Side-chain swaps in a minibinder against a RelE/StbE family toxin

The target is a RelE/StbE family addiction module toxin from Bacilli, possibly one domain of it. All structures here are computed, and each change in binding is a model's judgment of the interface, not a measurement.

Target sequence: MNEYRIEVSESAQNDLREIVRYIQTDLTSPGTAEHFLDGIEKMLEQLAFMPQKFQYVRDDYLASKEYRYTRYKSYLIFYTVDDNHHFVYIHRILNSSRQWEYLI

Starting binder, 85 residues: MSKTLEEYLKRLEELQEEGERYIRENPKNPDKPFDWFIKRLEKLKKEAIKALKKEPNWEEEIQEFKNEAKIVALYVKLAYLDVKQ

Predicted structure:
């Protein structure tokens, strides 16, 4: 089995930059944003090898659309898998406390 | 944000676009374009850190640049892996 390609939506790219800005400016730990980005990279590499490893979202409608998620710290990475074309599409990266059902 | 940081963030964006384009233009041998990108990124990081150390908020601005550089590297790596397949 070849590994999956990872495609990151424009929305998820913006999500990532917003999270990094928040960590850098509102939290006081220098280097915490760097560790967060290292964790995100490792999660994306896991998705390239085994994208079906993580569960469907717990919203009935989104699960019926085969949205999956994985967690890194307080953040959820929402994605779908296209098995026919062998790619993983990253839709959003959002804090678990948000009403993400309406943002995806 | 300082004018210095704005300039270096713009140069990161330009390097990302150039790196992704160079990789896509060389689908049979993307390793050399990717190596070129990594070398340019490391040179830009060293240059940016030296310049930003002169700013009043240098610790925060250096970290902001490093974070963006890491995001840029992630995206160019994804483009490289896509082409190499």
């Amino acid at each position: 089995m070849n590994e999956y390609r990872i495609e990151v939506s424009e929305s998820a790219q913006n999500d990532l930059r917003e999270i990094v800005r928040y960590i850098q400016t509102d939290l006081t730990s220098p280097g915490t944003a760097e560790h967060f980005l290292d964790g995100i990279e490792k999660m994306l590499e896991q998705l390239a090898f085994m994208p079906q490893k993580f569960q469907y979202v717990r919203d009935d409608y989104l699960a019926s659309k085969e949205y999956r998620y994985t967690r890194y710290k307080s953040y959820l990475i929402f994605y779908t898998v296209d098995d026919n074309h062998h790619f993983v599409y990253i839709h959003r990266i959002l804090n678990s406390s948000r009403q993400w059902e309406y943002l995806i | 944000m300082s004018k210095t940081l704005e300039e270096y963030l713009k140069r990161l964006e330009e390097l990302q676009e150039e790196g992704e384009r160079y990789i896509r233009e060389n689908p049979k041998n993307p390793d050399k374009p990717f190596d070129w990108f990594i070398k340019r990124l490391e040179k830009l990081k060293k240059e940016a850190i030296k310049a930003l150390k002169k700013e009043p908020n240098w610790e925060e601005e250096i970290q902001e640049f490093k974070n963006e550089a890491k995001i840029v590297a992630l995206y160019v790596k994804l483009a490289y892996l896509d082409v190499k397949q």

The binder lays its third helix along two target helices and a neighbouring strand. At one end, binder Q63 and N67 meet target Q24, with N67 also against V20. In the middle, binder I71 rests on target R17 and L37, L74 on E41, and Y75 on V8 and Q13. Salt bridges link binder E68 to target R17, K70 to D38, and K77 to E41 and E45. At the strand, binder L78 touches target I6 and D82 pairs with R5. Each trial is built on the running best and compared with it.

Trial 1. N67F scores below the starting design. Binder N67 lies against target V20 and hydrogen bonds to Q24, whereas the phenylalanine variant has no reliable pose. The ring cannot make that bond and may be too large for the space.

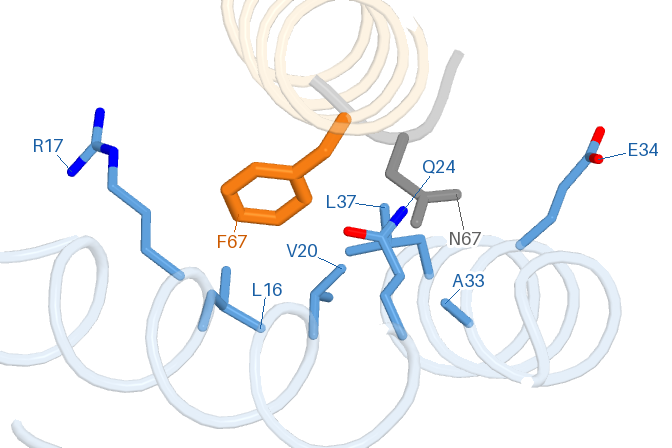
N67F near target V20, Q24 and A33, with the old side chain gray, the new one orange and target residues blue. Here and below, any dashes link polar atoms that lie close in one sampled model; a bond that most other predictions lack is treated as absent in the text.

Trial 2. E7Y leaves predicted binding essentially unchanged. Neither side chain at this site in the binder's first helix keeps contact with the target, so the starting design stays.

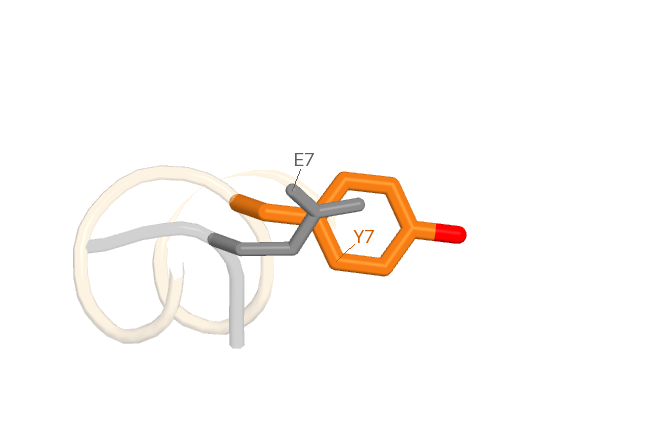
E7Y, with no target residue near enough to draw.

Trial 3. E64A, Y75L and K77L together improve predicted binding and become the running best. Binder position 64 grazes target Q24 before and after. L75 keeps the tyrosine's contacts with target V8 and Q13, using a smaller, wholly nonpolar side chain. L77 gives up the salt bridges to target E41 and E45 and only brushes E41. Elsewhere, binder Q16 gains hydrogen bonds to target Q13 and R17, and binder E68 now packs against R17. The helix may seat better, but no single swap can take the credit.

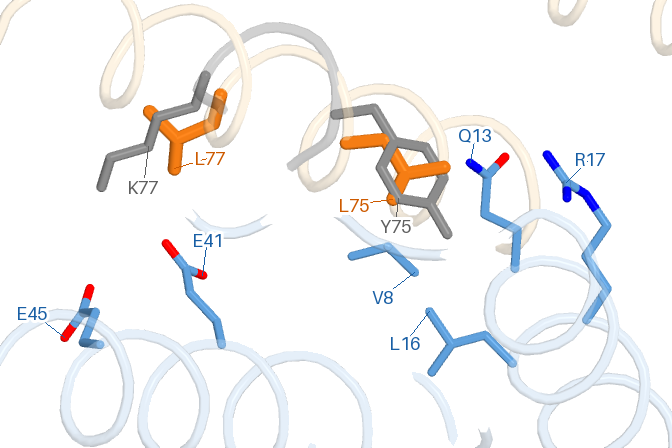
Y75L and K77L beside target V8, Q13, E41 and E45.

Trial 4. With Q16E, E60Q and A64L, predicted binding is greatly reduced. In the running best, binder Q16 hydrogen bonds to target Q13 and R17, E60 has a backbone hydrogen bond with target Q24, and A64 sits just at Q24. The variant cannot be placed with confidence. Glutamate lacks glutamine's hydrogen bond donor, and leucine could crowd Q24, but the effects cannot be separated.

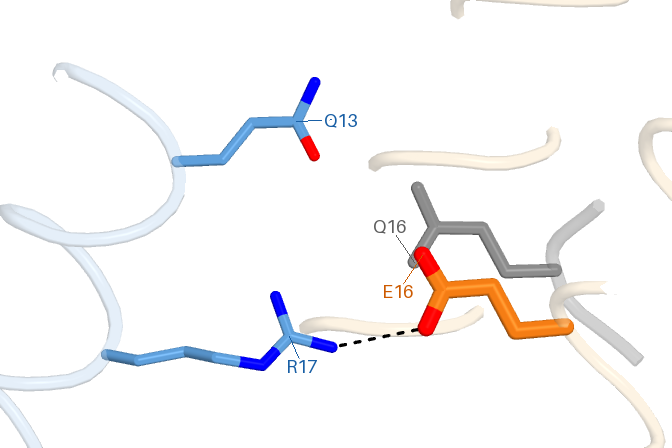
Q16E beside target Q13 and R17.

Trial 5. L75H scores far below the running best. Binder L75 nestles against target V8 and Q13, while histidine yields no dependable pose. Since tyrosine also fits here, a ring alone is unlikely to be the problem. Histidine's more polar ring probably makes a poor partner for V8.

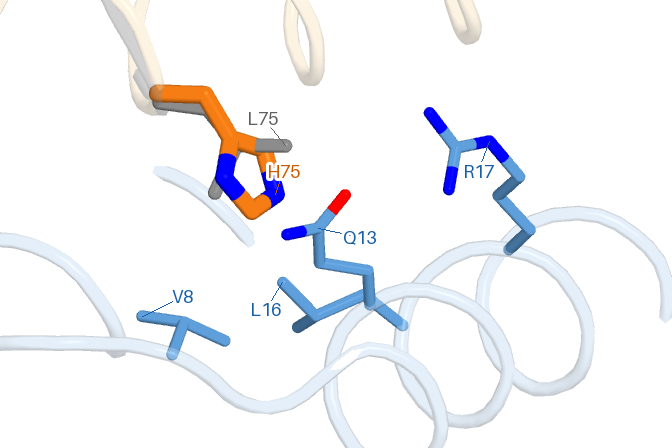
L75H laid onto the earlier design's pose, near target V8, Q13, L16 and R17.

Trial 6. K32E makes no real difference to predicted binding and is not kept. It reverses a charge in the binder's second helix, where neither residue steadily touches the target.

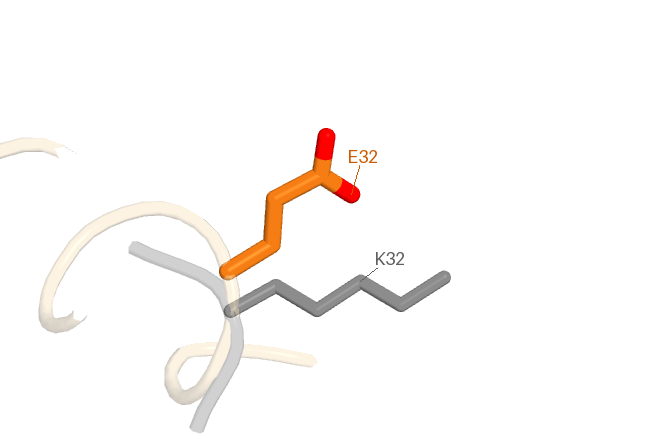
K32E, with no target residue close enough to show.

Trial 7. I23L scores about level with the running best, which stays. This exchange of similar hydrophobic residues in the binder's first helix makes no lasting target contact either way.

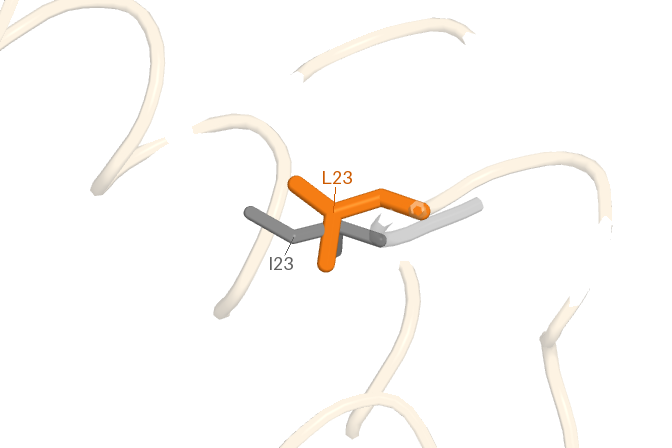
I23L, with no target residue within drawing range.

Trial 8. I71Y sharply reduces predicted binding. Binder I71 sits mid-interface against target R17, V20 and L37, and with tyrosine the model finds no convincing arrangement. A long, rigid ring probably overfills a space suited to a compact aliphatic side chain.

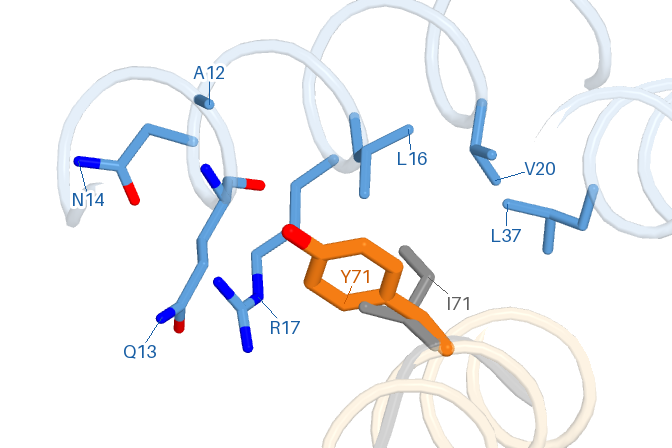
I71Y laid onto the earlier design's pose, among target L16, R17, V20 and L37.

Trial 9. N67K falls far below the running best. Where binder N67 contacts target V20 and bonds to Q24, lysine leaves the pose uncertain. Taken with phenylalanine, this suggests little room for larger side chains, and a charge beside V20 may add to the cost.

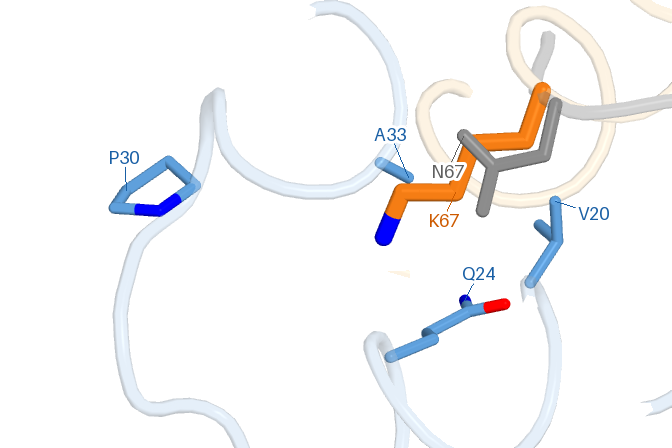
N67K near target V20, Q24, P30 and A33.

Trial 10. D82N greatly improves predicted binding and is carried forward. Binder D82 packs against target R5 and forms a salt bridge with it. N82 keeps the packing and trades the bridge for a hydrogen bond to the backbone of target I6. Asparagine's amide can donate a hydrogen bond as aspartate cannot, and fastening to a strand's backbone may hold the helix more precisely than pairing with a flexible arginine.

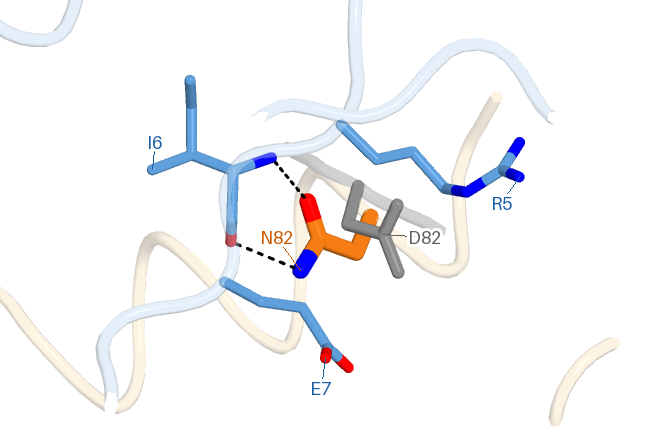
D82N beside target R5, I6 and E7.

Trial 11. L77K scores above the running best and replaces it. Binder L77 only skims target E41, whereas the restored lysine forms a salt bridge with it. Binder I71 also gains contact with target L16. A positive charge appears to suit this acidic patch, which suggests that the gain in trial 3 came from E64A, Y75L or both.

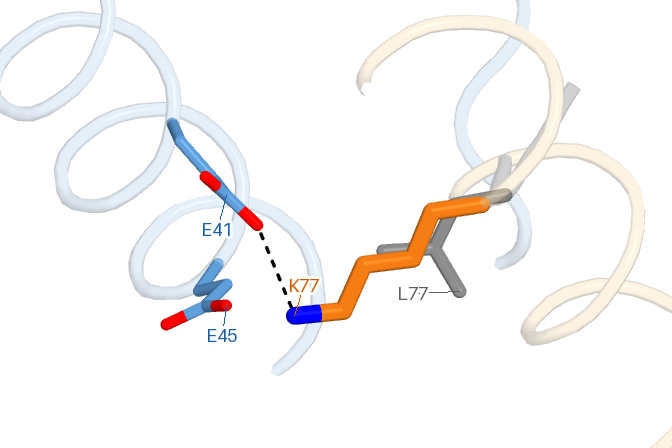
L77K beside target E41 and E45.

Trial 12. After A79V, predicted binding is about the same, and the swap is dropped. Position 79 is on the binder's contact helix, but neither residue holds a target contact. Binder Q16 loses its hydrogen bond to target Q13 at no evident cost.

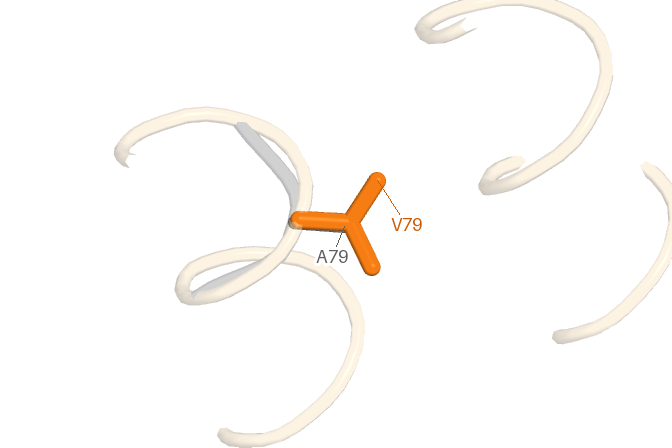
A79V, with no target residue close enough to draw.

Trial 13. I71D scores far below the running best. Binder I71 is now surrounded by target L16, R17, V20 and L37, and aspartate gives no trustworthy pose. Although R17 offers an opposite charge, burying a carboxylate among the hydrophobic residues probably costs more than any pairing returns.

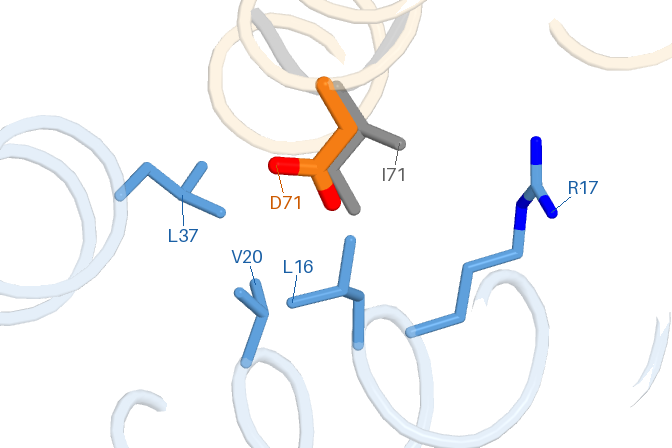
I71D laid onto the earlier design's pose, among target L16, R17, V20 and L37.

Trial 14. Q63S, N67V and K70H together reduce predicted binding. Binder S63 hydrogen bonds to target Q24, where glutamine packed. V67 touches target V20, Q24, A33 and E34 but lacks asparagine's bond to Q24. H70 stays against target L37 and hydrogen bonds to E34, but loses lysine's salt bridge to D38. The backbone bond between binder E60 and target Q24 disappears, as does binder I71's contact with target L16. The new contacts seem not to repay these losses, though no one swap can be blamed.

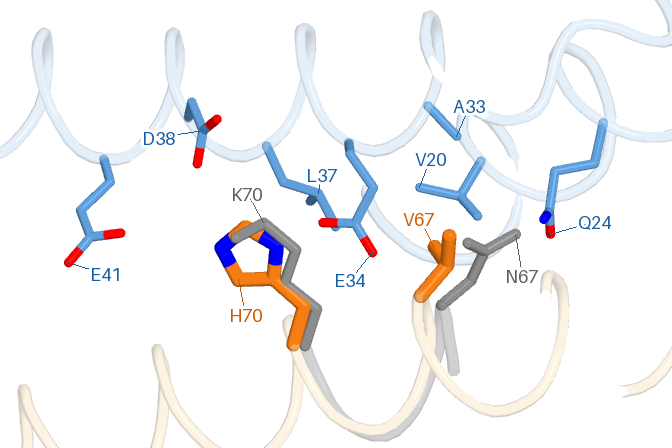
N67V and K70H near target V20, Q24, E34, L37 and D38.

Trial 15. Predicted binding holds steady with Q85E, which is not adopted. The binder's terminal Q85 lightly touches target M1 and R5, and glutamate makes no stable contact. The chain end may be too mobile to exploit the nearby arginine.

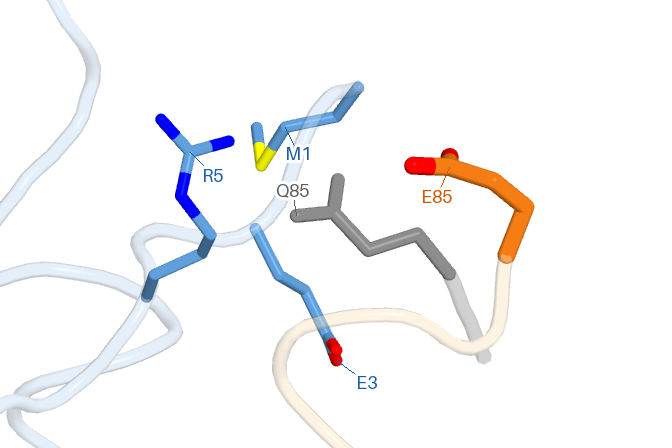
Q85E near target M1, E3 and R5.

Trial 16. A64V scores below the running best. Binder V64 presses on target Q24, which alanine only grazed. Binder Q63 shifts from Q24 to target P30, the backbone bond between binder E60 and Q24 is lost, and binder I71 leaves target L16. The added bulk seems to nudge the helix out of its seat.

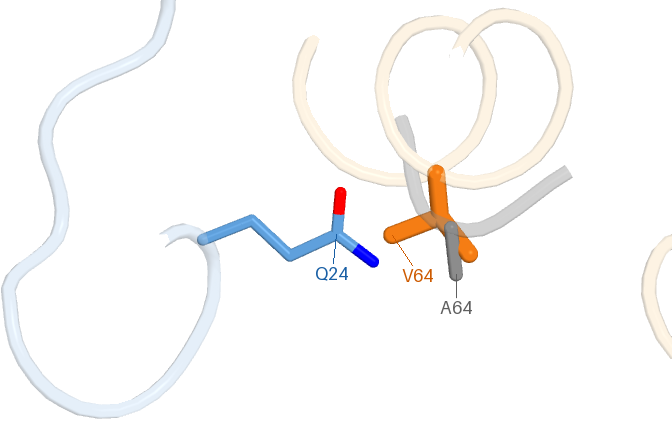
A64V beside target Q24.

The best design overall comes from trial 11 and carries E64A, Y75L and D82N. It scores far above the start, with a confidently modelled interface.

Final binder: MSKTLEEYLKRLEELQEEGERYIRENPKNPDKPFDWFIKRLEKLKKEAIKALKKEPNWEEEIQAFKNEAKIVALLVKLAYLNVKQ

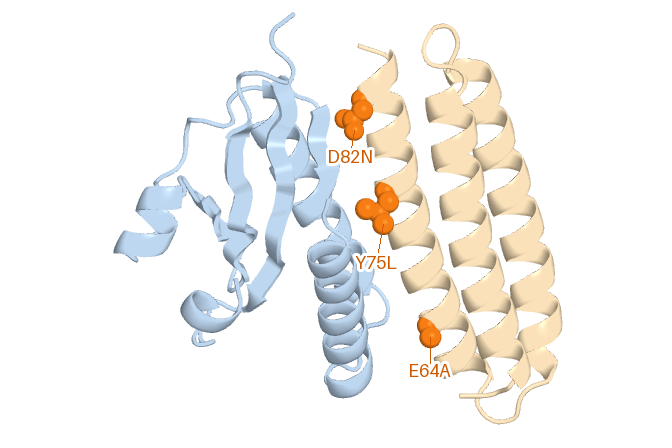
The final complex, with the target pale blue, the binder pale orange and side chains that differ from the start as orange spheres.

The predictions favor a helix with a compact hydrophobic centre. Binder I71 sits against target L16, R17, V20 and L37, with L75 against V8 and Q13. Binder L74 and L78 extend the packing to target E41 and I6, though neither was varied.

Around that centre, the predictions favor opposite charges: binder K77 for target E41 and, on less direct evidence, K70 for D38 and E68 for R17. Binder Q16 adds hydrogen bonds to target Q13 and R17. Short neutral amides suit both ends, with binder N67 bonding to target Q24 and N82 to the I6 backbone. Alanine at binder 64 appears to leave room for E60 and Q63 to meet target Q24.

The swaps to avoid are a bulky ring or an acid at 71, histidine at 75, large side chains at 67 and added bulk at 64. Those tried at binder positions with little or no target contact leave predicted binding about where it was.